# Designing a minibinder against the toxin PasT

The target is the persistence and stress-resistance toxin PasT, from Pseudomonadota.

Target sequence: MAHQIDKTALVMHSAERMFHLVNDIARYPEFLPWCAGAEVHEQTDAEIMASLEIAKGGVRHRLTTRNQLLMPEAIEMSLVDGPLKNLRGRWHFKALNEQACKVILTLEFEFSGSLSRMTFGPVFNQAANTMVDAFCRRADQIYRGGVV

Starting minibinder: MSEQEKELIRVFEKAYKELKEKLKEGKDEEEVKREVRAYSFVLLFALEEFPDSSELRELAEKFQELAR

Structure prediction before any mutation:
């Protein structure tokens, strides 16, 4: 059974700025609390393939995704390798004006075996909130902090 | 302890027992270990939510040993 998580944030940064921030996967360990490492394997204007090392409390996992890019509107993520089954995700950056956008994260995934009977809603909803909040705070740091 | 933390502990304890038994039987070892790693992944985010839980930390160590 597939699980779906949807998160939305309104930010005072352009869709283009938010797209570039989210697509700069190599920088994730600098500000995502559970991200211990990142490696970009391939990158073009249309696609990025990258691996993340996810670590917390002595637990460690590696995820590899292939992401399709529609700059500046969307990033479509598909799991190539990792502990999850059929992970797909989408970032959508919906411009509100030249200086603000709505950031939308949708994640779909399933686990194999008996784990699929358990609703992980609260755990993964909180993780998704933390991730979106971290991107928003990072955007404020790098885009607003550059203003004197 | 919150009700969410208690339920997570109960579910992971039950899963640990079941998966350990399956590995002792020796059937479908790779599929069972894939499931062990999936539970370990969920425990990572449970520990993010409940960082001071000694119970969830102990379970995480158990699942890591089981995945070896």
């Amino acid at each position: 059974m597939a699980h779906q998580i949807d998160k939305t944030a309104l930010v005072m940064h352009s869709a283009e700025r938010m797209f570039h921030l989210v697509n700069d996967i190599a920088r994730y360990p600098e500000f995502l609390p559970w991200c211990a490492g990142a490696e970009v394997h391939e990158q073009t204007d249309a696609e990025i393939m990258a691996s993340l090392e996810i670590a917390k409390g002595g637990v460690r996992h590696r995820l590899t995704t292939r992401n399709q890019l529609l700059m500046p509107e969307a990033i479509e993520m598909s799991l190539v390798d990792g502990p999850l089954k059929n992970l797909r995700g989408r970032w959508h950056f919906k411009a509100l004006n030249e200086q603000a956008c709505k950031v939308i994260l949708t994640l779909e995934f399933e686990f194999s075996g008996s784990l699929s009977r358990m609703t992980f809603g609260p755990v993964f909803n909180q993780a998704a909130n933390t991730m979106v909040d971290a991107f928003c705070r990072r955007a404020d740091q790098i885009y607003r902090g550059g203003v004197v | 302890m919150s009700e969410q933390e208690k339920e997570l502990i109960r579910v992971f304890e039950k899963a640990y027992k079941e998966l350990k038994e399956k590995l002792k039987e020796g059937k479908d070892e790779e599929e069972v270990k894939r499931e062990v790693r999936a539970y370990s992944f969920v425990l990572l985010f449970a520990l993010e939510e409940f960082p001071d839980s000694s119970e969830l930390r102990e379970l995480a160590e158990k699942f890591q040993e089981l995945a070896r």

Every structure here, and every gain, loss or tie, is a computational estimate rather than a measurement.

## Glu49 to Met

What does changing the binder's Glu49 to Met do to predicted affinity? It raises it. Glu49, on the binder's second helix, rests against the target's Gln126. Methionine keeps that contact and also reaches Pro122 and Val123 on the same target helix, a nonpolar patch that probably suits it better than a carboxylate. The substitution is carried forward.

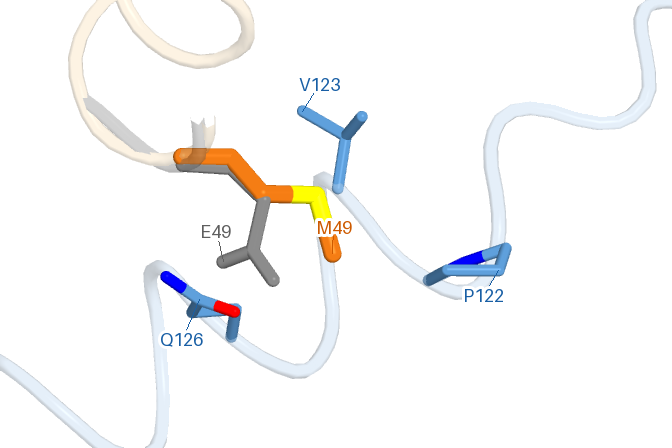
Glu49 to Met beside the target's Pro122, Val123 and Gln126, with the old side chain gray, the new one orange and target residues blue. In every panel, a dashed line is a polar contact in that particular model; the description keeps to bonds found in a majority of the models.

## Arg37 to Gln, Phe41 to Trp, Leu44 to Tyr

Is this mutant predicted to improve on the best design so far? No, it is a large step backward, with no reliable bound structure. All three sites lie on the second helix. Arg37 only grazes the target, but Phe41 nestles against the target's His61, Pro83, Leu84 and Phe111, and Leu44 covers its strand residues Ile54, Ala55, Lys56 and Val59. Larger rings may not fit, though no single substitution can be blamed.

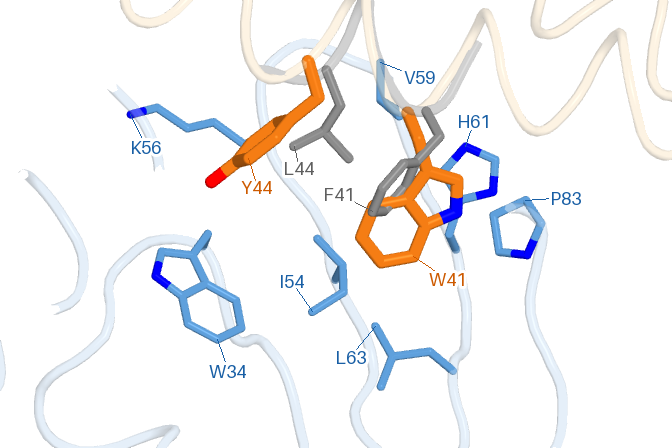
Phe41 to Trp and Leu44 to Tyr, near the target's Ile54, Lys56, His61 and Pro83.

## Phe12 to Met, Arg37 to Lys, Leu44 to Arg

Could these substitutions weaken the predicted interaction? Yes, severely, leaving the binder's placement uncertain. Phe12, on the first helix, had touched the target's Phe120, while the change at the peripheral position 37 keeps its charge. Arg44 is a plausible culprit, since it brings positive charge to a mostly nonpolar patch beside the target's Lys56.

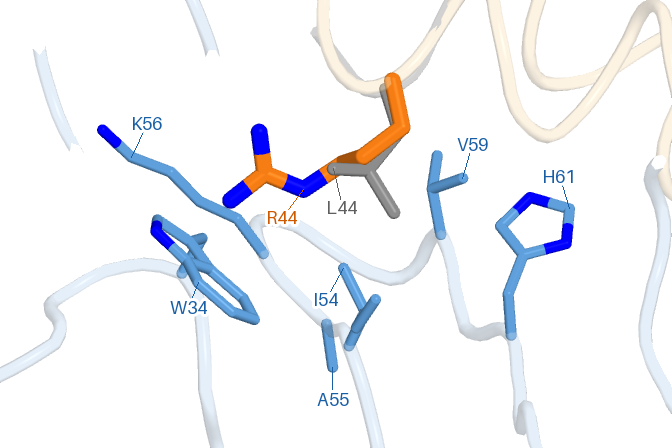
Leu44 to Arg, facing the target's Ile54, Ala55, Lys56 and Val59.

## Phe41 to Leu, Leu44 to Lys, Ala60 to Tyr

How does the modelled bound state respond to this combination? It is greatly destabilised, and no convincing complex emerges. The binder gives up its ring at 41, takes on charge at 44, and adds bulk on the third helix where Ala60 had skimmed the target's Val59. Any of these could be responsible.

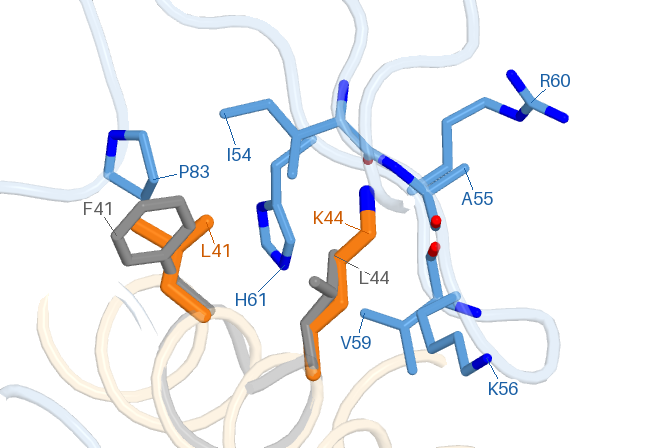
Phe41 to Leu and Leu44 to Lys, laid onto the earlier design's pose near the target's Lys56, Val59, His61 and Pro83.

## Leu47 to Ile

What should Leu47 to Ile do to affinity? It is predicted to leave it about the same. Either side chain, on the second helix, only brushes the target's Lys56, Gly57 and Val59, so exchanging isomers probably matters little. Leucine stays.

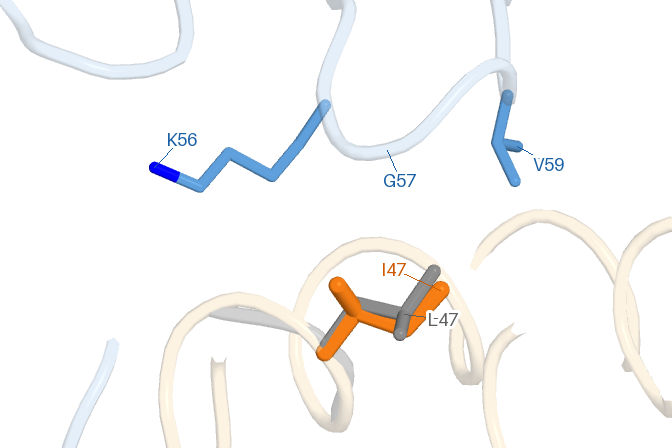
Leu47 to Ile beside the target's Lys56, Gly57 and Val59.

## Phe12 to Trp, Ala38 to Ser, Leu47 to Pro

Do these three substitutions make a better predicted binder? No, a roughly equal one, which is set aside. Trp12 adds the target's Leu115 to its contact with Phe120. Ser38, replacing a lightly engaged alanine on the second helix, hydrogen-bonds to the target's Pro83 backbone and meets Phe111, while Pro47 leans on Lys56. However, the binder's Leu8 trades Phe120 and Val123 for Thr119, so gains and losses may cancel.

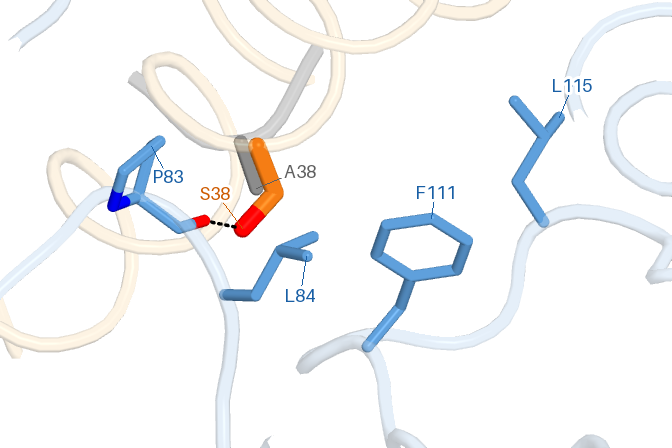
Ala38 to Ser among the target's Pro83, Leu84, Phe111 and Leu115.

## Leu44 to Thr

Might Leu44 to Thr weaken the interaction? Probably not; predicted binding stays similar. Threonine holds the target's Ala55 and Lys56 but lets go of Ile54 and Val59. A small, uncharged side chain evidently suffices here, though the mutant is not kept.

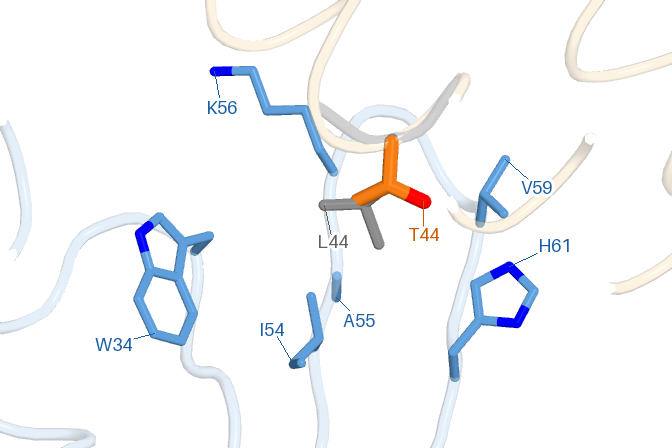
Leu44 to Thr against the target's strand residues Ile54, Ala55, Lys56 and Val59.

## Glu35 to Asp, Phe45 to Gln, Leu47 to Asn

What becomes of the computed bound state with these second-helix substitutions? It is badly destabilised, with no dependable docking. Glu35 had hydrogen-bonded to the target's Ser114, Phe45 had lain against Trp34 and Ala127, and Leu47 was marginal. Replacing the ring at 45 with a polar amide seems the likeliest cause, but it is not tested alone.

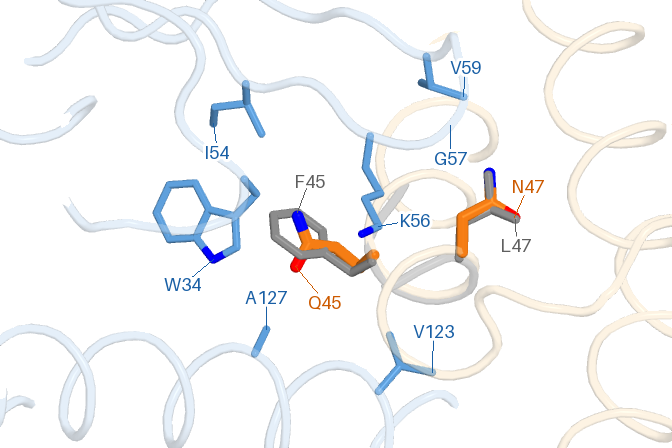
Phe45 to Gln and Leu47 to Asn, laid onto the earlier design's pose near the target's Trp34, Lys56 and Ala127.

## Val42 to Thr

Where does Val42 to Thr take predicted affinity? It stays roughly level. Valine, in the middle of the second helix, meets the target's Phe111, Leu115, Phe120 and Phe124. The similarly sized threonine retains only Phe120 and Phe124, suggesting that the other contacts are dispensable. Valine remains.

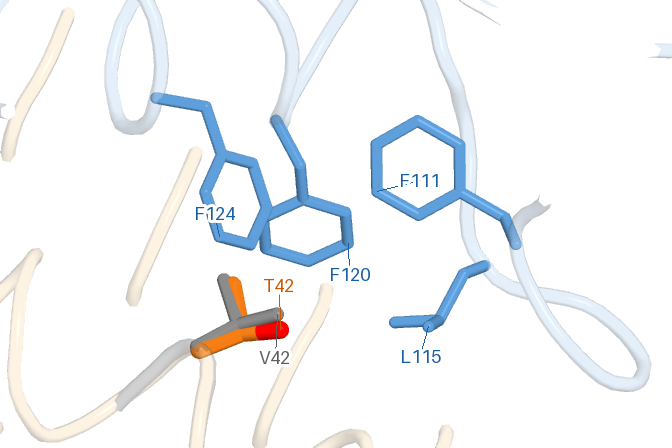
Val42 to Thr among the target's Phe111, Leu115, Phe120 and Phe124.

## Ala46 to Gln

Is Ala46 to Gln expected to beat the best design so far? No, it is a step backward. Alanine, on the second helix, just reaches the target's Val123. Glutamine makes fuller contact, but the binder's Leu8 loses both Val123 and Phe120. The longer side chain may crowd out a more useful nonpolar neighbour.

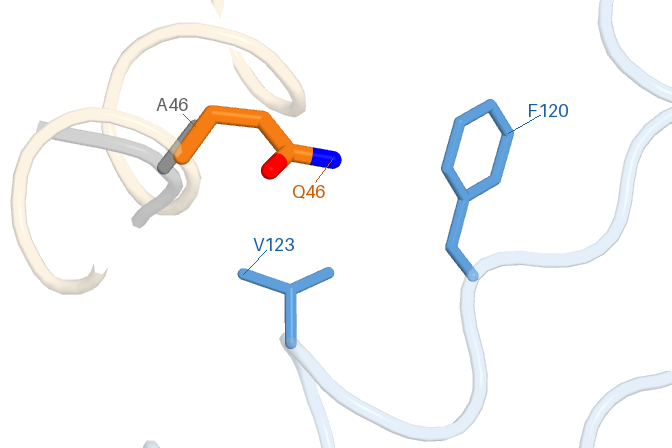
Ala46 to Gln near the target's Phe120 and Val123.

## Glu35 to Ile, Tyr39 to Phe, Val42 to Ala

Could this trio weaken binding? Unlikely; the prediction is that it strengthens it. Glu35 and Tyr39 surrender their hydrogen bonds to the target's Ser114, and Ile35 merely grazes Ser112. Phe39 keeps touching Leu115 and adds Ser116 and Phe120, while Ala42 still meets Phe120 and Phe124. On the first helix, the binder's Val11 gains Leu115 and Thr119.

Nonpolar contact with this target helix may be worth more than the lost hydrogen bonds, although the credit cannot be divided. All three substitutions are carried forward.

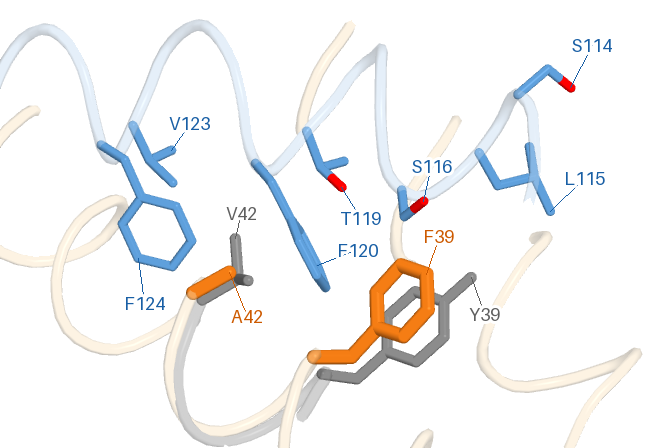
Val42 to Ala and Tyr39 to Phe, near the target's Leu115, Ser116, Phe120 and Phe124.

## Arg34 to Leu, Ala42 to Tyr, Ala46 to Tyr

How do these changes affect the modelled complex? They destabilise it sharply, and no trustworthy arrangement is found. Arg34, on the second helix, hardly reaches the target's Pro83. The alanines face its Phe120, Phe124 and Val123, probably with too little room for tyrosines. That would agree with the cost of glutamine at 46.

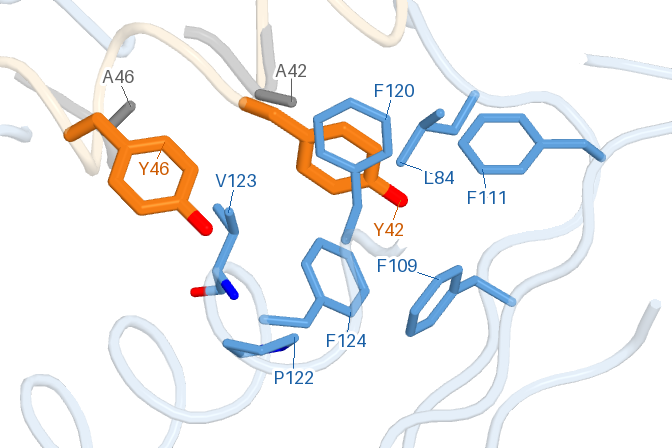
Ala42 to Tyr and Ala46 to Tyr, facing the target's Phe120, Val123 and Phe124.

## Phe12 to Lys, Arg34 to Ile, Phe39 to Tyr

What happens to predicted affinity in this mutant? It falls steeply. Position 12 shifts from the target's Thr119 to Phe120, Ile34 remains marginal, and Tyr39 keeps Leu115 and Phe120 but loses Ser116. The binder's Val11 and Lys14 both come away from Leu115. Since earlier designs accommodated Tyr39, the charge of Lys12 against a nonpolar surface is a reasonable but unproven suspect.

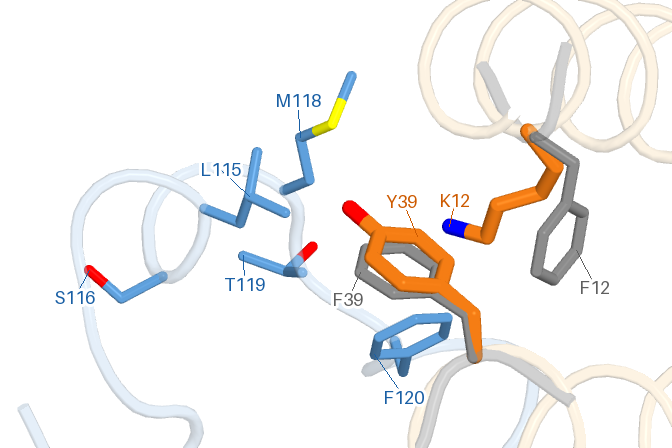
Phe39 to Tyr and Phe12 to Lys, beside the target's Leu115, Ser116, Thr119 and Phe120.

## Glu13 to Arg, Leu44 to Val, Leu47 to Ile

Does this mutant come out ahead in the predictions? Yes, it is an improvement, and all three substitutions are kept. Position 13, on the first helix, makes no lasting target contact before or after. Val44 covers the same strand residues as leucine, and Ile47 now settles against the target's Lys56 and Gly57. The compact valine may let the helix sit closer, but Ile47 alone was neutral earlier, and an indirect contribution from Arg13 cannot be excluded.

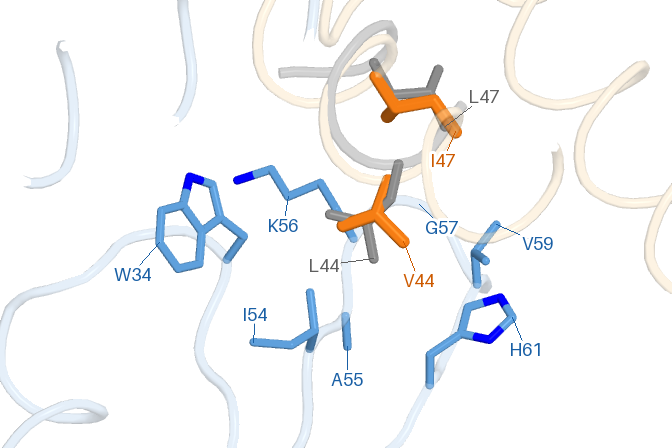
Leu44 to Val and Leu47 to Ile along the target's Ile54, Lys56, Gly57 and Val59.

## Ala38 to Phe

Might Ala38 to Phe weaken the interaction? Yes, it is predicted to. Alanine now touches the target's Phe120, whereas the ring reaches Leu84, Phe109, Phe111 and Phe124. Despite these additions, the binder's Leu8 and Phe12 lose Thr119, and Val11 loses Leu115. The bulk may disturb how the first helix sits, so alanine stays.

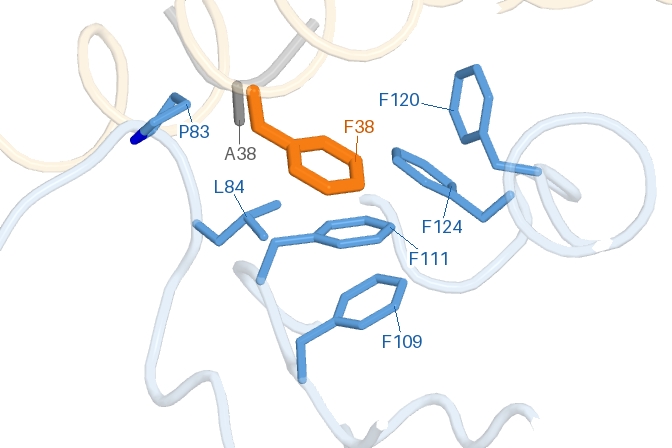
Ala38 to Phe among the target's Leu84, Phe109, Phe111, Phe120 and Phe124.

## Arg34 to Ala

What is the effect of Arg34 to Ala on the computed bound state? It is essentially unaltered. Neither side chain does more than skim the target's Pro83, so the arginine appears to contribute little. The substitution is not adopted.

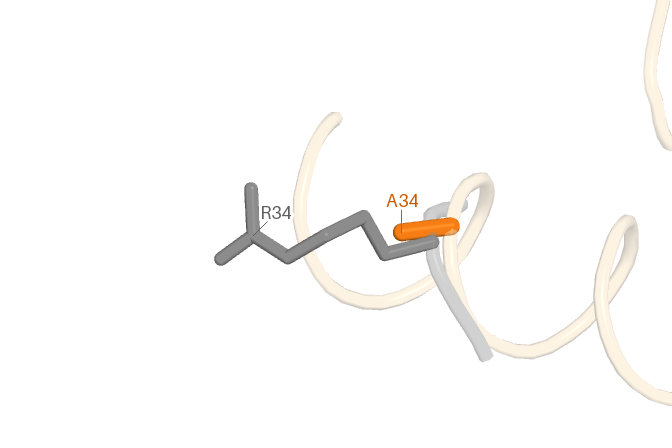
Arg34 to Ala, with no target residue close enough to be drawn.

## What PasT wants from a binder

The best design carries Glu13 to Arg, Glu35 to Ile, Tyr39 to Phe, Val42 to Ala, Leu44 to Val, Leu47 to Ile and Glu49 to Met. It is predicted to bind far better than the starting design, with a confidently modelled interface.

Final sequence: MSEQEKELIRVFRKAYKELKEKLKEGKDEEEVKRIVRAFSFALVFAIEMFPDSSELRELAEKFQELAR

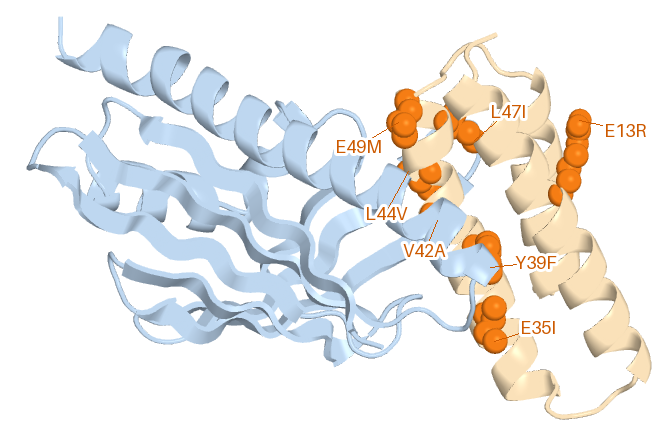
The final complex, with the target pale blue, the binder pale orange and side chains that differ from the start as orange spheres.

The predictions favor a largely nonpolar interface centred on the binder's second helix. Phe41 lies against the target's His61, Leu63, Pro83 and Leu84, and Phe45 against Trp34, Phe124 and Ala127. Both look worth keeping, although they were replaced only in combinations. The binder's Ser40 and the backbone of Phe41 supply hydrogen bonds to His61.

Along the target helix running from Leu115 to Gln126, the predictions favor hydrophobic side chains: the binder's Leu8, Val11, Phe12, Phe39 and Met49. Between these, they favor small residues at 38, 42 and 46. Against the target's strand near Lys56, they favor a compact, uncharged residue at 44, with Ile47 alongside.

The changes to avoid are extra bulk at 38 or 46 and, on the weaker evidence of combined substitutions, a large ring at 42 or 44, positive charge at 12 or 44, and a polar residue at 45.